Designing a minibinder for archaeal Rpo4

The target is DNA-directed RNA polymerase subunit Rpo4, from Archaea.

Target sequence: MIGKKILDVKEVTLAEVKEILEMPSDIEMGFEQAKTLDYTKKMAKLSKEKSEELISELMSEIAKLNRAKAVKIADILPRKKEEIDQIFSKETYSLTEDEVNKIIEIVEKYRKA

Starting binder sequence: QFKLVKMEMSEKEAKKVRKKMRKILKKIEKSKDLSESELDQLLLFAAAFVAIKNDKGGYEVYIPAALLPALLNNQ

Predicted structure:
Amino acid sequence: MIGKKILDVKEVTLAEVKEILEMPSDIEMGFEQAKTLDYTKKMAKLSKEKSEELISELMSEIAKLNRAKAVKIADILPRKKEEIDQIFSKETYSLTEDEVNKIIEIVEKYRKA
Amino acid sequence: QFKLVKMEMSEKEAKKVRKKMRKILKKIEKSKDLSESELDQLLLFAAAFVAIKNDKGGYEVYIPAALLPALLNNQ
Repeated sequence: MIGKKILDVKEVTLAEVKEILEMPSDIEMGFEQAKTLDYTKKMAKLSKEKSEELISELMSEIAKLNRAKAVKIADILPRKKEEIDQIFSKETYSLTEDEVNKIIEIVEKYRKA
Repeated sequence: QFKLVKMEMSEKEAKKVRKKMRKILKKIEKSKDLSESELDQLLLFAAAFVAIKNDKGGYEVYIPAALLPALLNNQ
């Protein structure tokens, strides 16, 4: 039995999708990807490197954050509690005021850089 | 939200995956059960395919994780 080998599975930021779609590719979809690339170009707010730095810091400082939530935060760059609450709206837990304030503080650092 | 699988495969397998991806995108585009907004979002996520030749004569391929079952059922 011949099988394909999985090397990695992860949630990725819009910035990473943009970089992946911009790689020189020997086998590509061509114009079918144009909408996706255009969307990532318009909507990614940080470079891939800065997005991953933000994700790492968020997960280091707020124990409740998994990668999926950190990636959403990096793509959205929320400014206030209401935007953060929306990201967590389907969860059975809520963030404390201190956790929300920490997220805003960390996000603002990366937005201004 | 994008979740991607990175895989290693042969050139022949990568070309088959690309062909299956195109068929899936065409089926999604023709769907009558989705709103125009839902269709646009689904096509947006489904189009993330890249295959890059590695130094072993094979390919490293990125595909949306949601499509992995459909891509494997024709092995």

Every structure and binding outcome here is a computed prediction, and none is a measurement.

1. Binder Lys15 rests against target Ile27. What is K15R predicted to do to affinity? It leaves it about the same. Arginine meets the same isoleucine, so the two long, positive side chains seem interchangeable here. The starting binder remains the parent sequence.

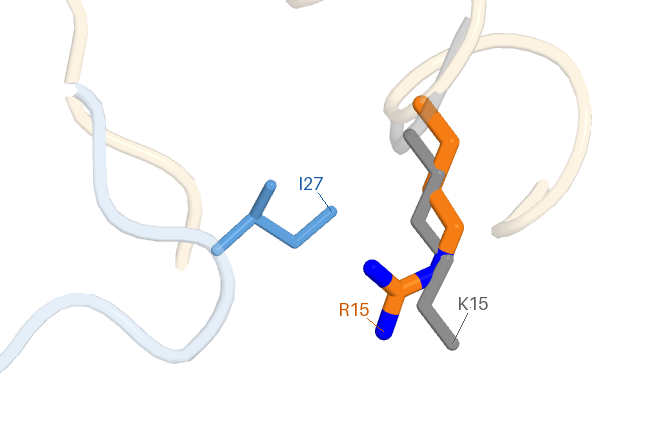
K15R beside target Ile27, with the old side chain in gray, the new one in orange and the target's residues in blue. Only one of the repeated predictions is pictured each time, with dashes for its possible hydrogen bonds; the text goes by what most predictions agree on, which may be fewer bonds.

2. Binder Ala51 hydrogen-bonds through its backbone to target Ser25 and Asp26 and touches Ile27, while the backbone of binder Lys53 also bonds to target Asp26. Is the A51I/K53Y design predicted to bind more strongly? No, it appears to bind more weakly. Ile51 lies against target Leu21 and Ile20 instead, Tyr53 finds no lasting partner, and binder Arg22 and Phe49 lose target Met29. Added bulk may dislodge this strand from the target loop. Neither substitution is kept.

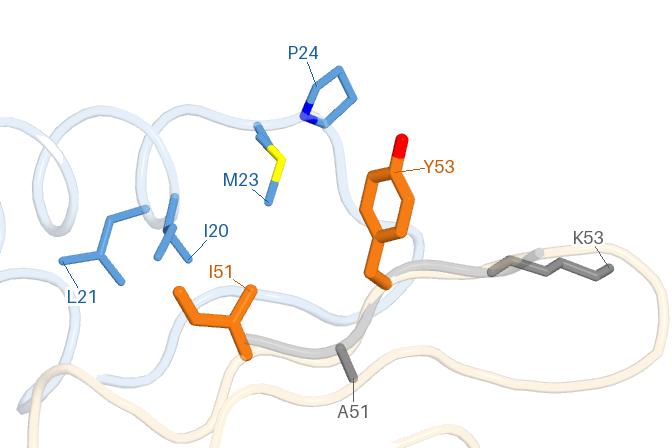
A51I/K53Y with target Ile20, Leu21, Met23 and Pro24, the old binder overlaid on the new pose.

3. Binder Ala47, in a loop, only grazes target Leu21, Glu32, Gln33 and Thr36. Does A47S weaken or strengthen predicted binding? It strengthens it. Ser47 settles against target Glu32 and Gln33, with a hydrogen bond from its backbone to the latter, and binder Val50 reaches target Ser25. A small polar residue may suit this polar patch. This design becomes the parent sequence.

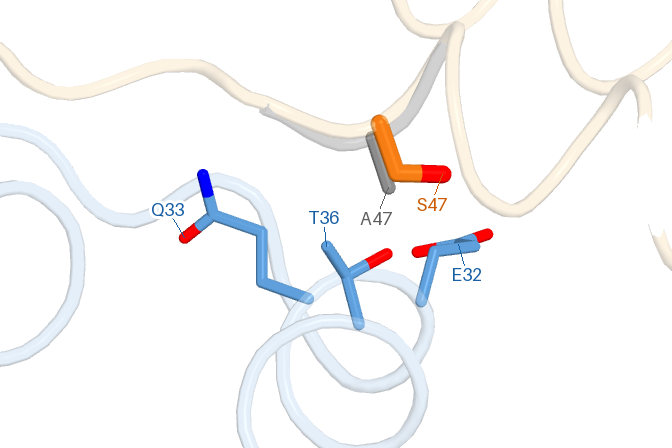
A47S with target Glu32, Gln33 and Thr36.

4. Binder Glu13, in the first helix, touches target Lys4, and the binder's Lys53 backbone bonds to target Asp26. With E13Y/K53H, is binding tightened or loosened? Greatly loosened, the prediction suggests. Tyr13 adds a hydrogen bond to target Lys4 and His53 keeps the backbone bond, but target Met29 loses its packing with binder Met21 and Phe49 and its hydrogen bond from Arg22. Those losses may outweigh the gain, though neither substitution can be singled out. The parent sequence stays.

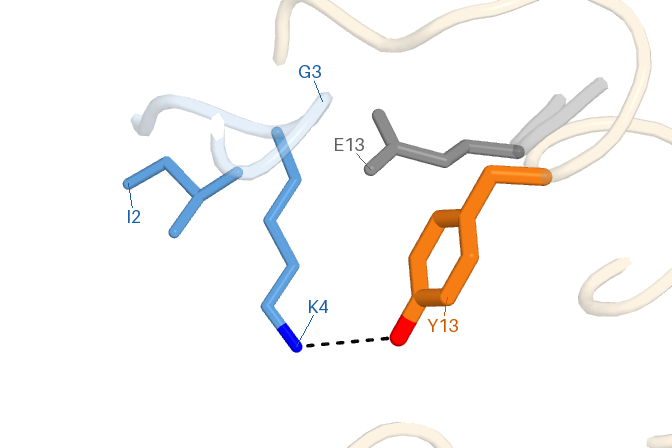
E13Y with target Ile2, Gly3 and Lys4.

5. Binder Val5, on the first strand, lies against target Ile6 and Val9, while binder Ala51 holds the target loop from Ser25 to Ile27. What does V5A/A51S do to predicted affinity? It lowers it sharply. Ala5 merely brushes target Asp8 and Val9, Ser51 loses the bond to target Asp26, and the binder's first two residues shed contacts. Lost hydrophobic packing and poorer backbone pairing could both contribute. Both substitutions are dropped.

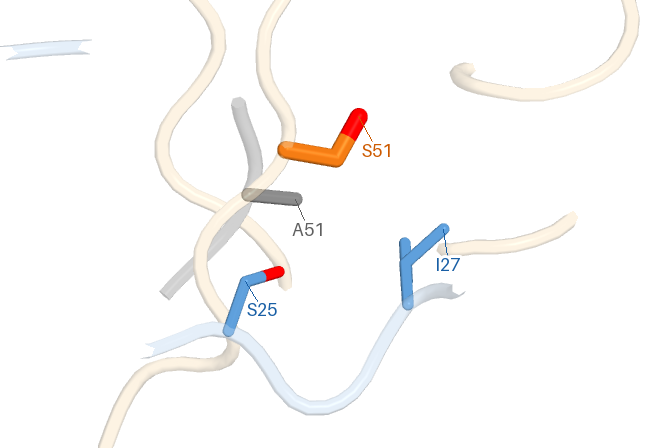
A51S with target Ser25 and Ile27.

6. Binder Ala48, in a loop, scarcely reaches target Leu21 and Gln33. Is the A48L design predicted to bind more strongly? No, it appears comparable. Leucine extends to target Val17 and some packing is gained elsewhere, but binder Gln1 stops packing against target Ala68, and binder Val50 leaves target Ser25. Gains and losses may cancel, and the parent sequence is unchanged.

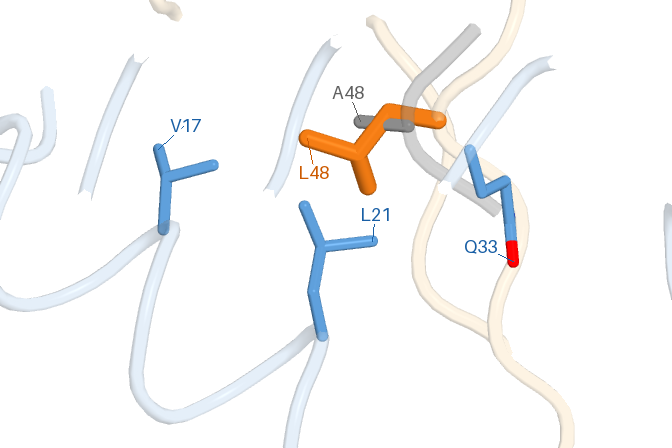
A48L with target Val17, Leu21 and Gln33.

7. Binder Leu4 pairs its backbone with target Lys10 and touches Val12, while binder Ala51 sits along target Ser25 to Ile27. Does L4Q/A51K weaken or strengthen binding? It is predicted to weaken it greatly. Gln4 keeps leucine's contacts, but Lys51 loses target Asp26 and Ile27, and the binder's N-terminus gives up several contacts. A polar group beside valine, or a long side chain at the loop, could be responsible. The design is set aside.

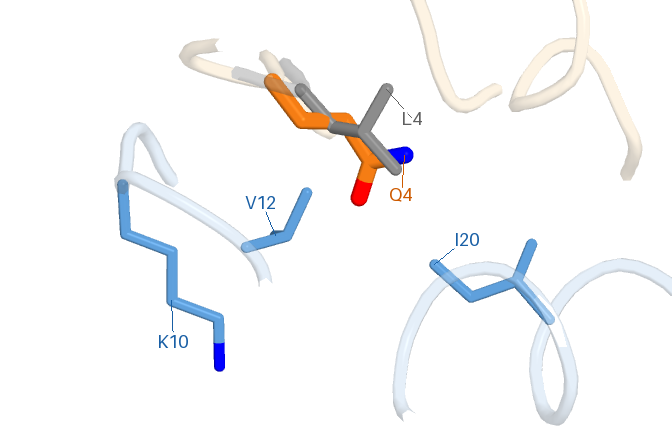
L4Q with target Lys10, Val12 and Ile20.

8. Binder Lys56, in a loop, makes glancing contact with target Ile2. With K56I, is predicted binding tightened or loosened? Seemingly neither. The two isoleucines now pack together, but a contact so near the target's end may be too peripheral to matter. The parent sequence keeps lysine.

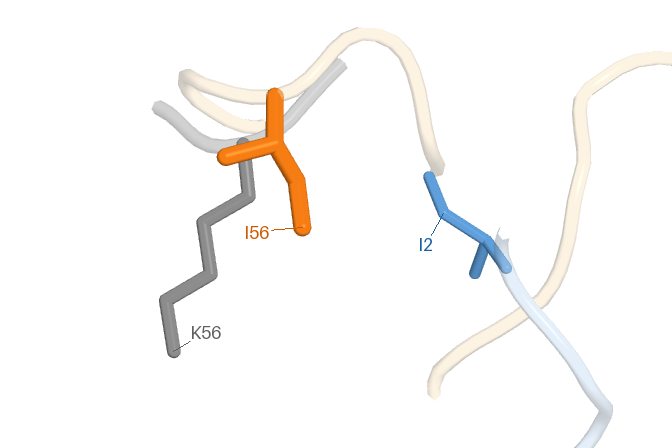
K56I with target Ile2.

9. Binder Glu13 lies against target Lys4. What is E13S expected to do to affinity? It leaves it essentially unchanged. Serine still touches the lysine, which suggests that a negative charge is not essential here. The substitution is not carried forward.

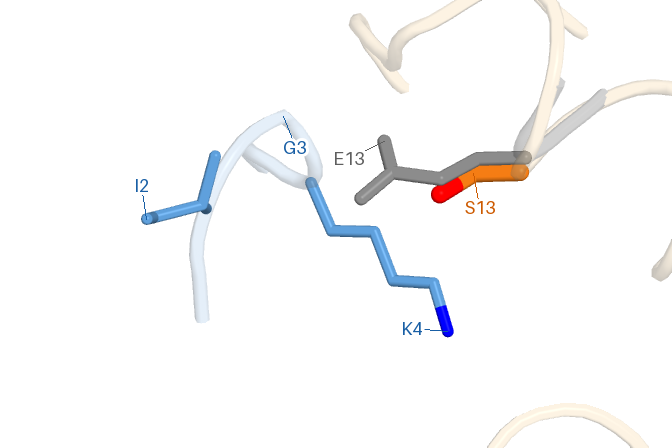
E13S with target Ile2, Gly3 and Lys4.

10. Binder Met21, in the first helix, packs against target Met29, while binder Leu39, in the second, has no consistent target contact. Is the M21L/L39K design predicted to bind more strongly? Yes, it appears to. The binder's new Leu21 still meets target Met29, and Lys39 remains without a partner, so the contacts do not explain the gain. Leucine's lower flexibility or a more polar binder surface might help. Both substitutions enter the parent sequence.

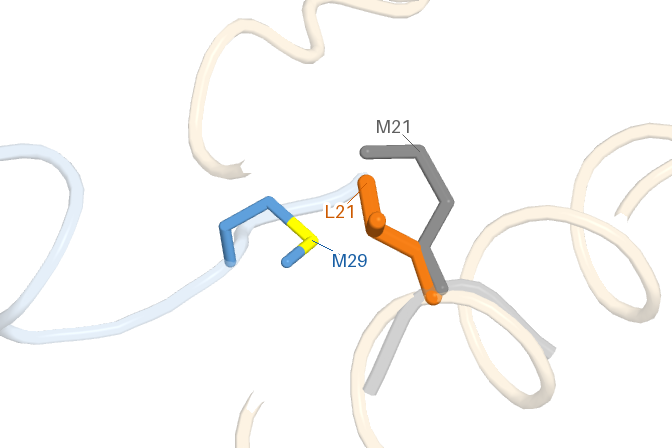
M21L with target Met29.

11. Binder Glu29 sits near the like-charged target Glu32, and binder Ser47 touches target Glu32 and Gln33. Does E29K/S47A weaken or strengthen binding? Neither; the prediction holds steady. Lys29 forms a salt bridge with target Glu32, while Ala47 keeps the packing but lacks the backbone bond to target Gln33. Better charge pairing may offset giving up serine. The parent sequence stands, with Ser47 retained.

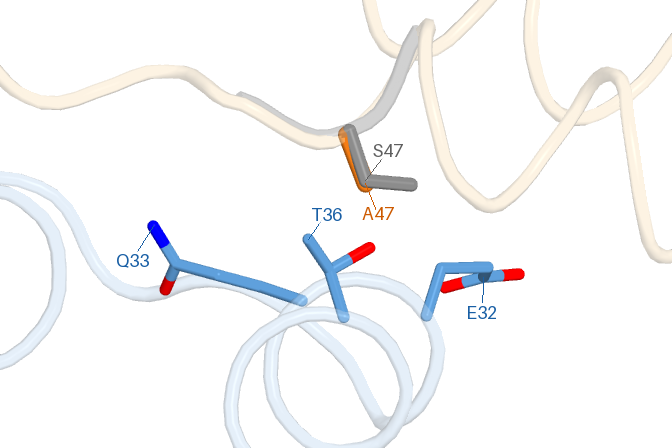
S47A with target Glu32, Gln33 and Thr36.

12. Binder Gln1 touches target Glu11 and Lys72 and hydrogen-bonds to the Ala68 backbone, while binder Met7 lies on target Lys5 and Ile6. With Q1L/M7F, is modelled binding tightened or loosened? Much loosened, by the look of it. Leu1 adds packing with target Ala68 and Val71, and Phe7 with target Lys4, but the hydrogen bond disappears and binder Ser47 leaves target Glu32. Losing the amide or forcing a ring between the strands may cost more than the packing returns. Neither substitution is adopted.

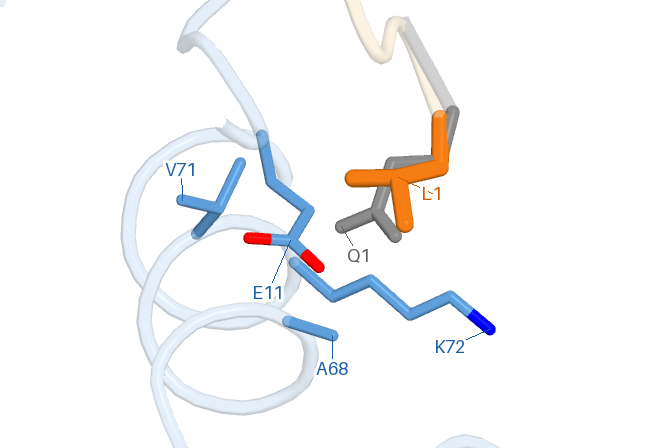
Q1L with target Glu11, Ala68, Val71 and Lys72.

13. Binder Leu21 and Phe49 both press on target Met29, and the phenylalanine also touches target Ile27 and bonds through its backbone to Gln33. What does L21D/F49Q do to predicted affinity? It lowers it steeply. Asp21 and Gln49 hardly reach the target, and binder Arg22 also lets go of target Met29. The polar replacements probably dismantle the methionine's hydrophobic cradle. The parent sequence is retained.

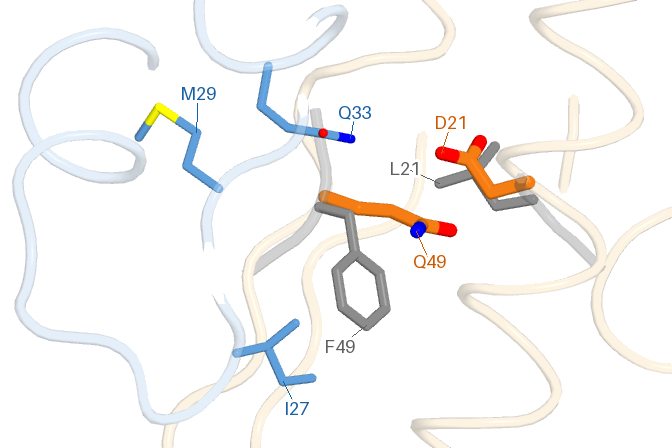
L21D/F49Q with target Ile27, Met29 and Gln33.

14. Binder Met7 contacts target Lys5 and Ile6, and binder Val50 nestles among target Ile20, Leu21, Met23 and Ser25. Is the M7E/V50F design predicted to bind more strongly? No, it appears to bind far more weakly. Glu7 gains hydrogen bonds to the target backbone at Gly3 and Lys4, but Phe50 trades target Leu21 for Pro24, and binder Tyr62 loses target Met23. The ring may be too large, or the charge poorly placed beside isoleucines. Both are discarded.

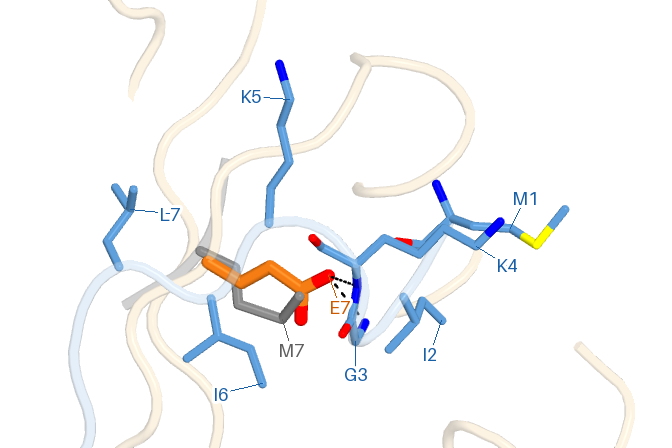
M7E with the target stretch from Met1 to Leu7.

15. Binder Arg22 lies against target Met29 and hydrogen-bonds to its backbone, while binder Glu29 is close to target Glu32. Does R22L/E29K weaken or strengthen predicted binding? Neither; it stays level. Leu22 preserves the packing but cannot make that bond, and Lys29 again forms a salt bridge with target Glu32. One polar interaction may replace the other, or both may matter little. The parent sequence does not change.

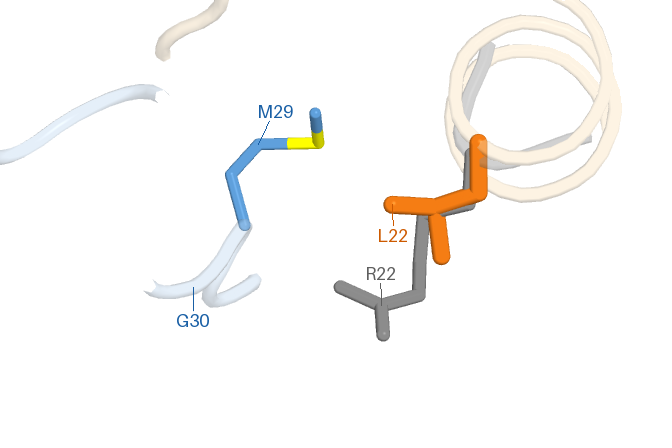
R22L with target Met29 and Gly30.

16. Binder Lys56 skims target Ile2, and binder Leu72, in the last helix, only just meets target Lys4. With K56E/L72M, is computed binding tightened or loosened? Apparently neither. Glu56 has no stable target contact, while Met72 rests against target Lys4. These look like minor exchanges at the rim, and neither is kept.

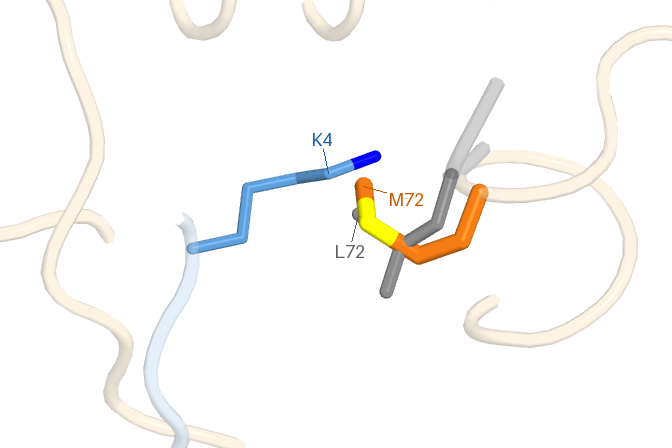
L72M with target Lys4.

17. Binder Ala48 lightly touches target Leu21 and Gln33, as binder Leu72 does target Lys4. What is A48V/L72F predicted to do to affinity? It raises it. Phe72 packs against target Lys4, while Val48 only grazes target Leu21, Gln33 and Thr36, and some packing elsewhere is lost. An aromatic ring may suit the lysine's long, positive side chain, but the contacts do not settle which substitution helps. Both are carried forward.

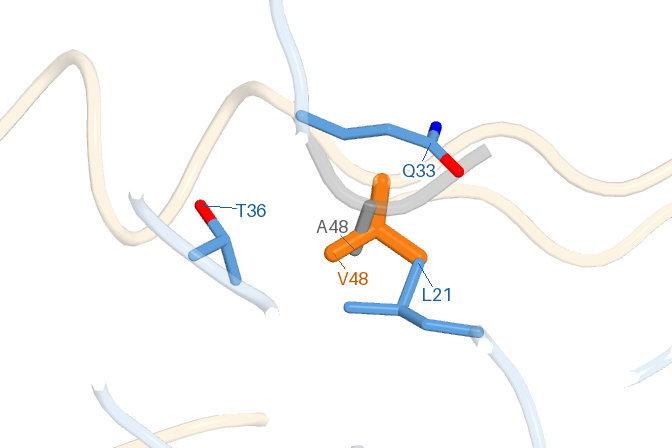
A48V with target Leu21, Gln33 and Thr36.

The best design carries M21L/L39K/A47S/A48V/L72F. It is predicted to bind far better than the starting binder, with a confidently modelled interface.

Final sequence: QFKLVKMEMSEKEAKKVRKKLRKILKKIEKSKDLSESEKDQLLLFASVFVAIKNDKGGYEVYIPAALLPALFNNQ

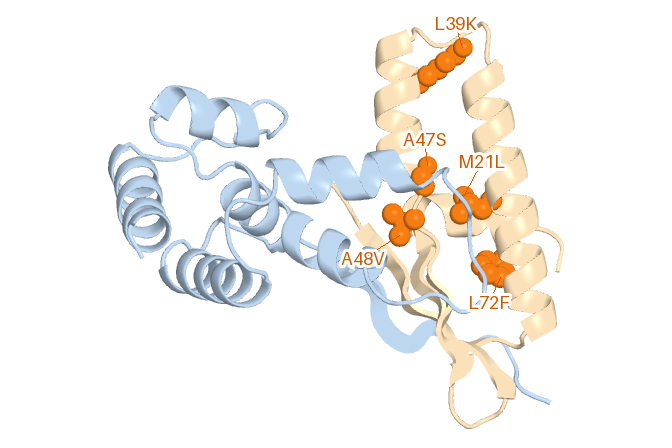
The final complex, with the target in pale blue, the binder in pale orange and the side chains that differ from the start as orange spheres.

The predictions favor a binder whose residues 2 to 8 pair, backbone to backbone, with the target from Lys5 to Val12. Hydrophobic binder residues Phe2, Leu4, Val5 and Met7 line this stretch, and the Gln1 amide bonds to target Ala68. A second anchor holds the target loop from Met23 to Met29: binder Leu21 and Phe49 give target Met29 hydrophobic partners, the binder's compact Val50 fits beside target Ile20 and Leu21, and the binder's small Ala51 pairs with target Asp26.

Around these anchors, the predictions favor a small polar serine at binder position 47, along with the pairs Leu21 with Lys39 and Val48 with Phe72. Binder positions 15 and 56 look tolerant, and a salt bridge from binder position 29 brings no net gain in the combinations tried. The predictions disfavor designs that enlarge Ala51, put polar residues at 21 and 49, or disturb the first strand's hydrophobic side chains, as well as those replacing Gln1, Val50 or Lys53, though all of that evidence comes from paired substitutions. Preserving the backbone pairing and the fit around the target loop appears to count for more than adding contacts.